# Reshaping a minibinder, swap by swap

The starting design is a 93-residue minibinder that lays its strands against a polymerase beta nucleotidyltransferase domain-containing protein from Planctomycetota.

Target sequence: MNVVEQVREQITQLCEKYGVKELYLFGSALREDFGPQSDVDMAVVFSRAGIAGSFDQYFDFKMELEQLLGRPVDLVCIGGIRNRVFRQELDQTKRLIYAA

Starting design: MNLHIAATKYSDGTYDVNGVKLREDGEPVADVNLKEYGLTVEDVQEFELSDETVDRVIAIVKKYVEEHPELVKTTPKPDGRTSILLSLKVLEQ

Here is the predicted structure of the unmutated complex.
Amino acid sequence: MNVVEQVREQITQLCEKYGVKELYLFGSALREDFGPQSDVDMAVVFSRAGIAGSFDQYFDFKMELEQLLGRPVDLVCIGGIRNRVFRQELDQTKRLIYAA
Amino acid sequence: MNLHIAATKYSDGTYDVNGVKLREDGEPVADVNLKEYGLTVEDVQEFELSDETVDRVIAIVKKYVEEHPELVKTTPKPDGRTSILLSLKVLEQ
């Protein structure tokens, strides 16, 4: 049972709240040994036409995801990835879980 | 005002920045003078940071990782990345 699937509706509500354009799982969240003690690796694209007045989209979104999932979330912003090796690996392996 | 930085250090020694935020809350671990890094508060409050600004934020993170690792919250990952959190009190000009 995947912890993300248990709260999929609430993740959608958070994505709408914070103006998320796309949210993905990657890394540990996709491994066969993923379990209750695993950190959740996520990658996000934020919308520019988003929430007025909110400028802590990354940190507040991350904190609410961690509260919802009951565990640490390693959240990367796809637009901020300049490491080509990691970006290529991420693009090949990521799994979409929300799109606006 | 506190500068909060979320970054990733890769196994090749390079860094990416995931988030940068100025806010009043939090518990900073040290002080920072943005002018010493060629930064203004306006630079770090932009919706999308320029590559130049990102490089200067990385210089701040790298200094603390190398010189004061006990003040930096790090989380190593199985794939060789290290997640980094750092919060600094911004000194007024």

The binder's His4, Ala6 and Asn18 cover an aromatic patch, target Tyr58 and Phe59. Binder Asp16 hydrogen-bonds to the backbone of target Arg82 and Asn83, while binder Lys77 and Arg81 reach into an acidic cluster, target Asp39, Asp41 and Asp74. Below, residues belong to the binder unless marked as the target's.

All structures and binding outcomes here are computed, with no measurements behind them.

## p.Asp55Trp + p.Lys77Glu

What happens when one charge goes and another is reversed?

Prediction: This variant is predicted to bind far worse than the start. Asp55 originally pairs with target Arg82, and Lys77 with the acidic cluster. No reliable placement emerges after the swaps, though glutamate would plausibly be repelled by those aspartates.

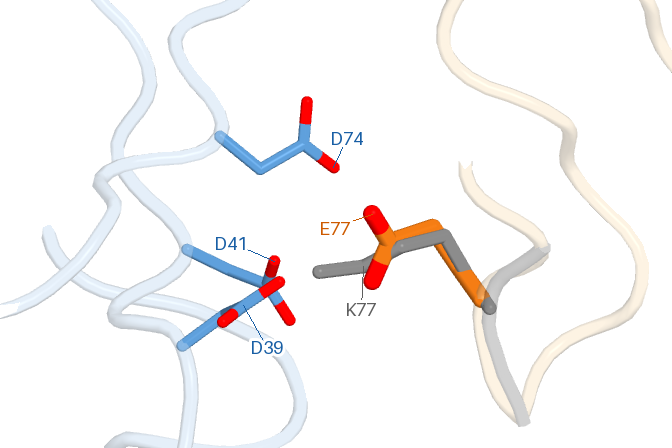
The p.Lys77Glu swap, old side chain gray and new orange, beside target Asp39, Asp41 and Asp74 in blue. In every panel, a dashed line is a polar contact in that particular model; the discussion ignores those that don't recur across predictions.

## p.Asn18Pro + p.Ser83Gly

How do proline and glycine fare in the strands?

Prediction: Much worse binding is expected. Pro18 still touches target Tyr58 but gives up packing on target Val76 and a hydrogen bond to target Cys77's backbone. Gly83 drops serine's bond to target Asp74. Both residues tend to unsettle strands, which may explain why His4 and Ala6 also lose contacts.

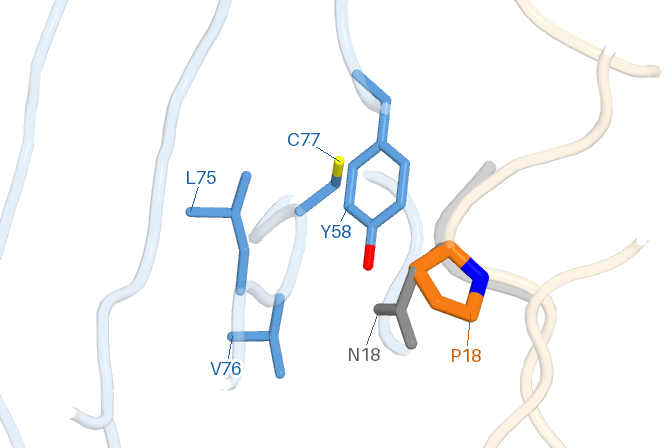
The p.Asn18Pro swap near target Tyr58, Val76 and Cys77.

## p.Ala6Gly + p.Asp16Tyr

What about shrinking one side chain and enlarging another?

Prediction: The pair is predicted to bind far worse. Glycine removes the methyl resting on the aromatic patch, and tyrosine replaces the carboxylate facing the target's backbone. The resulting complex is too uncertain to show new contacts.

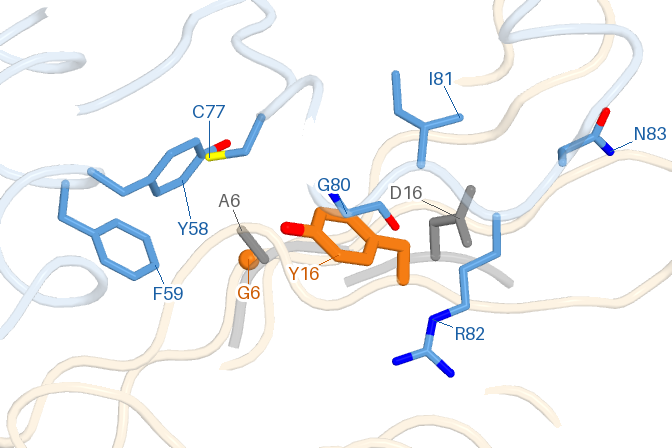
The p.Asp16Tyr and p.Ala6Gly swaps with target Tyr58, Phe59, Arg82 and Asn83.

## p.Asp16Arg + p.Leu85Phe

Do arginine and phenylalanine suit these strand positions?

Prediction: Modelled binding is far worse, with no dependable arrangement. Leu85 only grazes target Phe59 beforehand, so suspicion falls on replacing Asp16, a hydrogen-bond acceptor, with a positive charge near target Arg82.

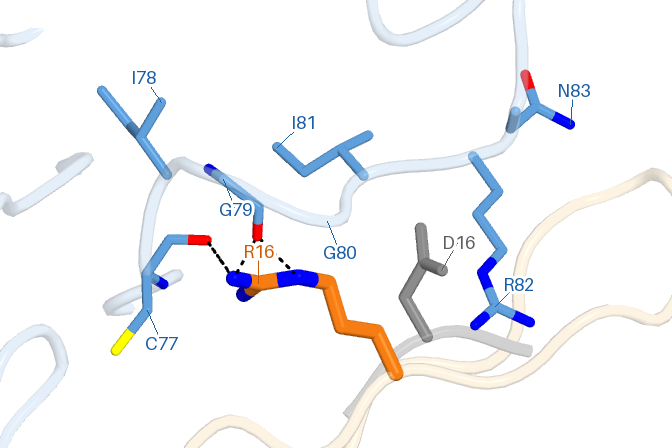
The p.Asp16Arg swap beside target Ile81, Arg82 and Asn83.

## p.Ile5Phe + p.Val20Trp

What do extra rings do near the aromatic patch?

Prediction: The variant is predicted to bind worse. Phe5, like isoleucine, only skims target Phe59. Trp20 trades valine's similarly faint contact for packing on target Phe55, but His4's packing and Asn18's hydrogen bond vanish, perhaps because the bulk shifts the strands.

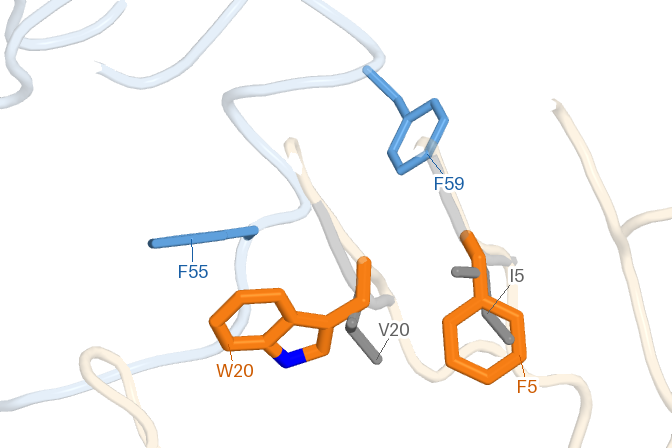
The p.Val20Trp and p.Ile5Phe swaps with target Phe55 and Phe59.

## p.Ile5Leu + p.Gly19Asp

How does leucine fare alongside a new aspartate?

Prediction: Binding is expected to be worse. Leu5 remains peripheral. Asp19 covers the aromatic patch more than glycine does, but sits near target Asp56, where like charges probably repel. Asn18 also loses its hold on target Val76 and Cys77.

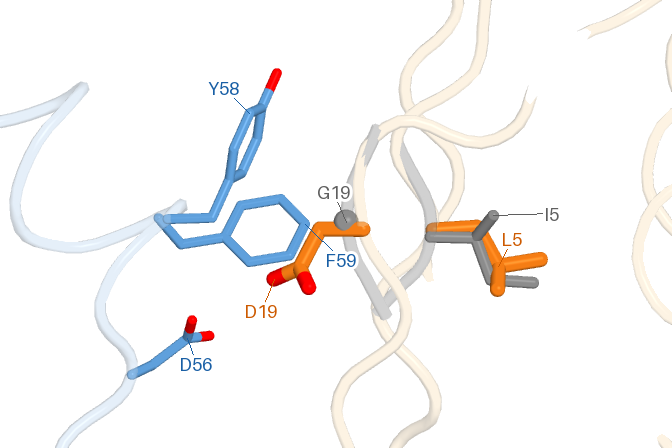
The p.Gly19Asp and p.Ile5Leu swaps near target Asp56, Tyr58 and Phe59.

## p.Ile5Leu + p.Val54Ile

And if that leucine comes with isoleucine in a helix?

Prediction: This variant is predicted to bind better, and both swaps carry forward into the best design so far. Before and after, position 5 just brushes target Phe59 and position 54 target Arg82, so the contacts don't explain the gain.

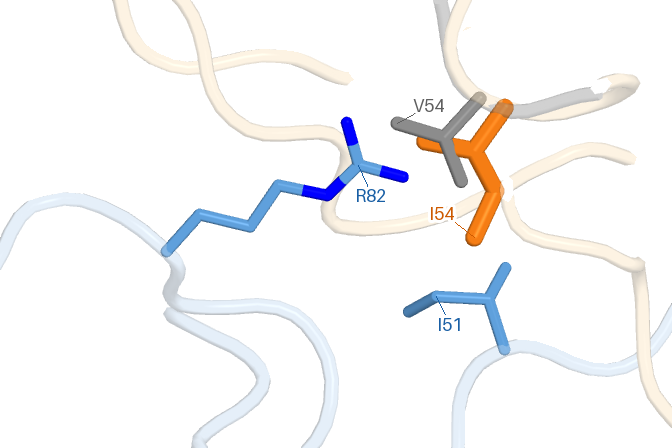
The p.Val54Ile swap beside target Ile51 and Arg82.

## p.Val17Pro + p.Leu49Ala

What follows from changing residues with little target contact?

Prediction: Computed binding is far worse than for the best design so far. Val17 lightly touches target Gly80 and Leu49 has no lasting partner, yet the variant cannot be placed reliably. Proline may distort the strand between Asp16 and Asn18.

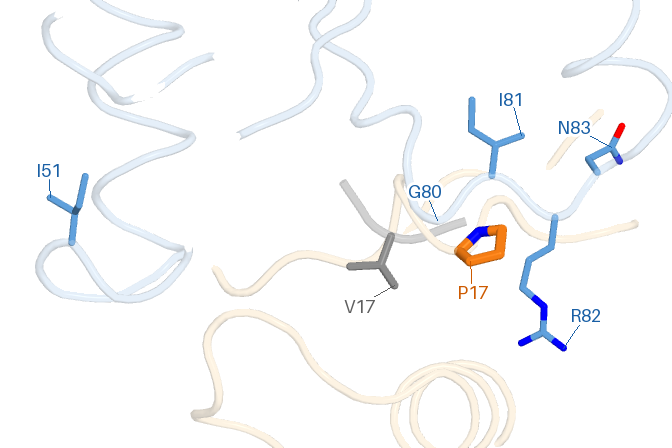
The p.Val17Pro swap near target Gly80, Ile81 and Arg82.

## p.Gln45Lys + p.Lys77Arg

Can arginine replace lysine while a helix gains a charge?

Prediction: The combination is predicted to bind worse. Arg77 keeps the salt bridges to the acidic cluster, Lys45 newly grazes target Phe55, and Glu48 gains a bridge to target Arg48. These contacts leave the decline unexplained.

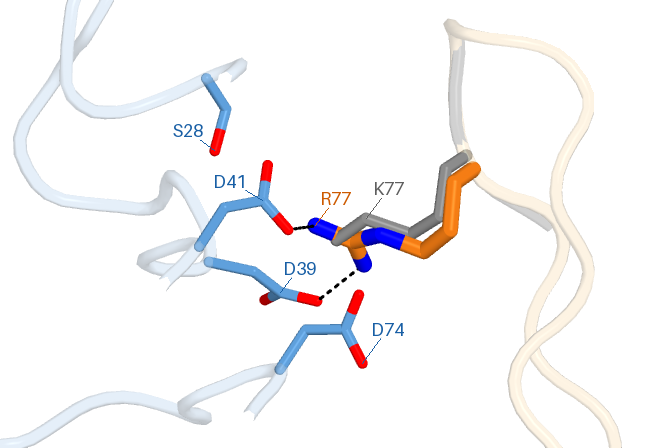
The p.Lys77Arg swap among target Asp39, Asp41 and Asp74.

## p.Ala6Ile + p.Gln45Asn

What about a larger hydrophobe and a shorter amide?

Prediction: Expected binding is much worse. Position 45 stays off the target. Ile6 keeps alanine's aromatic partners and reaches target Lys62, but Asn18 and Ser83 lose their hydrogen bonds. The branched side chain may prop the surfaces apart.

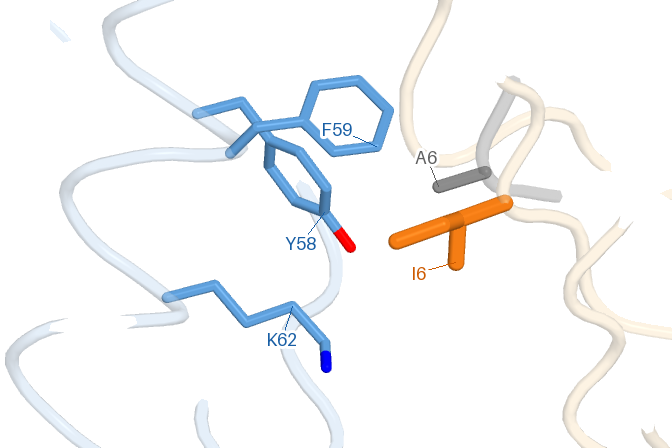
The p.Ala6Ile swap against target Tyr58, Phe59 and Lys62.

## p.Leu49Val + p.Ile54Met

How does reshaping these hydrophobic side chains play out?

Prediction: It is predicted to make binding worse. Val49 gains packing on target Phe55, and Met54 meets target Arg82 more fully than isoleucine does. The added contacts offer no reason for the loss.

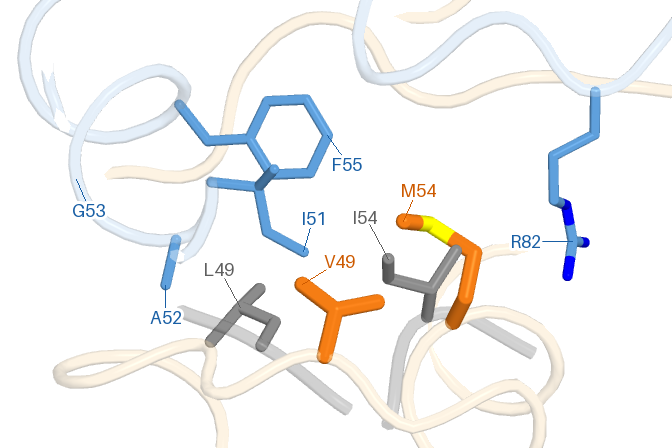
The p.Leu49Val and p.Ile54Met swaps with target Ile51, Phe55 and Arg82.

## p.Leu5Thr + p.Glu46Asp

What do a polar strand residue and a shorter acid bring?

Prediction: They bring far worse modelled binding. Thr5 still skims target Phe59, while Asp46 loses glutamate's slight touch on target Gly53. Elsewhere, Asp79 approaches the like-charged target Asp41 and Asn18 leaves target Val76, suggesting an indirect effect.

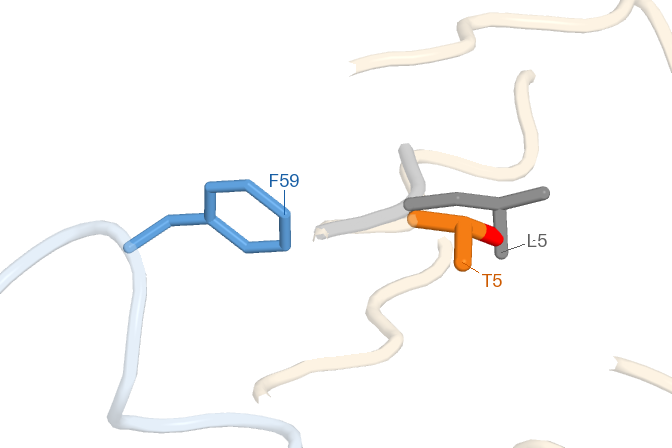
The p.Leu5Thr swap beside target Phe59.

## p.Asp16Asn + p.Glu46Asp

What if that shorter acid accompanies an amide at position 16?

Prediction: This variant is also predicted to bind far worse. Asn16 rests on target Gly80 without aspartate's bonds to the target backbone, and Thr14 loses its bond to target Asn83. The carboxylate may matter, but Asp46, again out of contact, could share the blame.

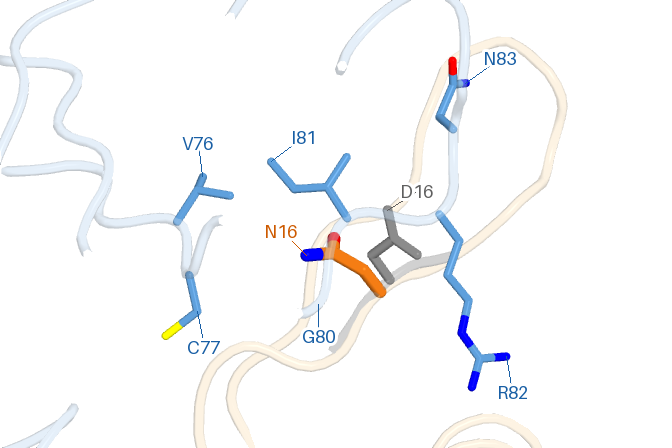
The p.Asp16Asn swap near target Gly80, Arg82 and Asn83.

## p.Val20Gly + p.Leu85Glu

Can glycine and glutamate stand in for peripheral hydrophobes?

Prediction: Binding is computed to be much worse. Formerly faint contacts become a backbone hydrogen bond from Gly20 to target Asp56 and a salt bridge from Glu85 to target Lys62. However, Asn18 releases target Val76 and Cys77, and Arg23 releases target Asp60, possibly because the strands lose hydrophobic support.

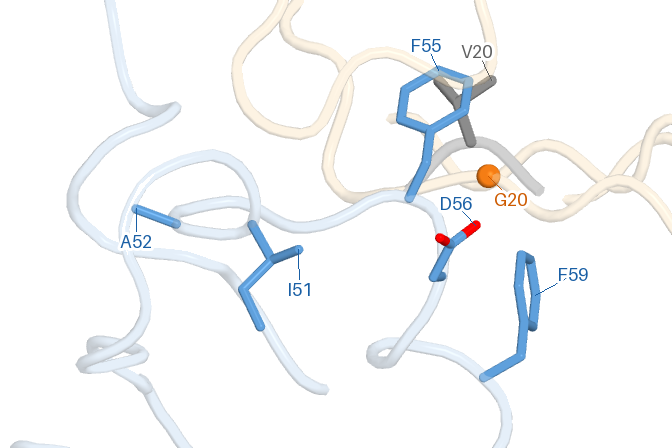
The p.Val20Gly swap with target Phe55, Asp56 and Phe59.

## p.Tyr10His + p.Asp16Thr

How does the target's loop take to histidine and threonine?

Prediction: The pair is predicted to bind worse. His10 keeps tyrosine's partners, target Asn83 and Phe86, and adds target Ile81. Thr16 bonds to the backbone at target Gly80 instead of target Arg82 and Asn83, and Thr14 loses its hydrogen bond, which may loosen the grip on this loop.

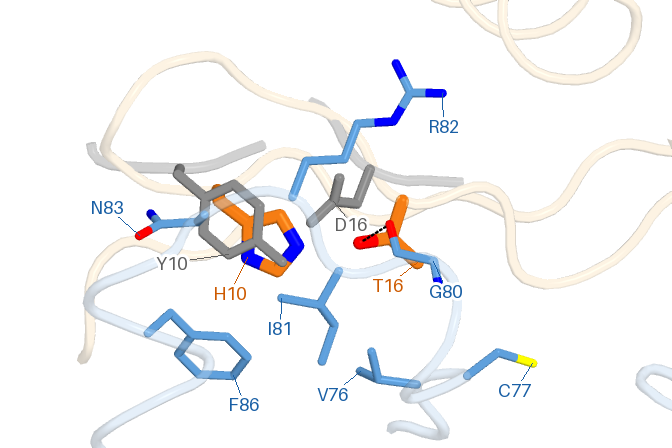
The p.Asp16Thr and p.Tyr10His swaps near target Gly80, Asn83 and Phe86.

## p.Phe47Tyr + p.Glu48Ile

What happens when a binder loop gains a hydroxyl and sheds a charge?

Prediction: Better binding is predicted, and both swaps are kept. Tyr47 lies against target Arg48, as phenylalanine does. Where glutamate has no stable partner, Ile48 nestles against target Arg48 and Ala52, and Leu49 now meets target Gly53. A snugger loop is a plausible cause, though neither swap is tested alone.

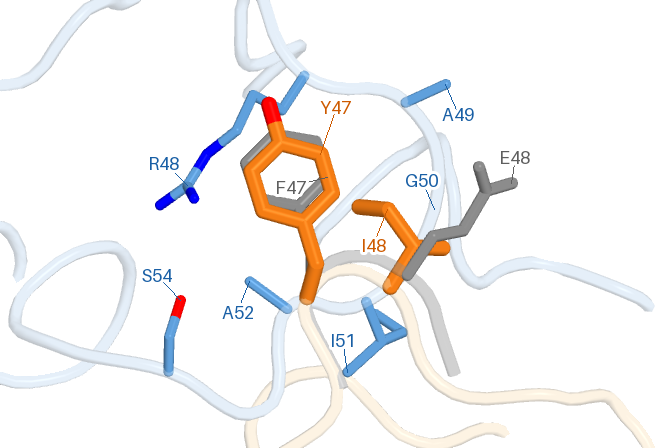
The p.Phe47Tyr and p.Glu48Ile swaps beside target Arg48, Ile51 and Ala52.

## p.Ile5Leu + p.Phe47Tyr + p.Glu48Ile + p.Val54Ile

The overall best design carries these swaps and is predicted to bind better than the start, with a confidently modelled interface.

Final design: MNLHLAATKYSDGTYDVNGVKLREDGEPVADVNLKEYGLTVEDVQEYILSDETIDRVIAIVKKYVEEHPELVKTTPKPDGRTSILLSLKVLEQ

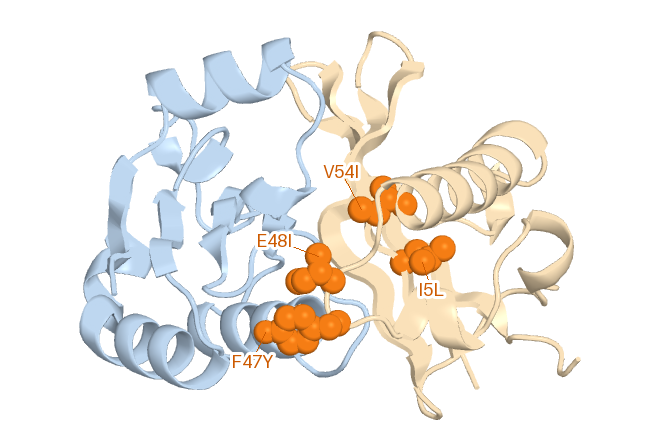
The final complex, target pale blue and binder pale orange, with changed side chains as orange spheres.

## What this target wants

The predictions favor a close strand fit: small Ala6 on the aromatic patch, Asn18 bonding to target Cys77, and Asp16 holding the backbone of target Arg82 and Asn83. Every variant replacing Asp16 fares worse, though always alongside another swap. Positive Lys77 and Arg81 and polar Ser83 complement the acidic cluster, while Arg23 pairs with target Asp56 and Asp60, and Asp55 with target Arg82.

They also favor aromatic Tyr47 with hydrophobic Ile48 along the loop around target Ala52, and Leu5 together with Ile54, which in the final model rests on target Ile51 and Arg82.

The modelled losses argue against new prolines or glycines in the strands, extra bulk at the aromatic patch, and acids facing target aspartates. Several variants gain contacts yet are predicted to bind worse, so weigh any new contact against the hydrogen bonds it may displace.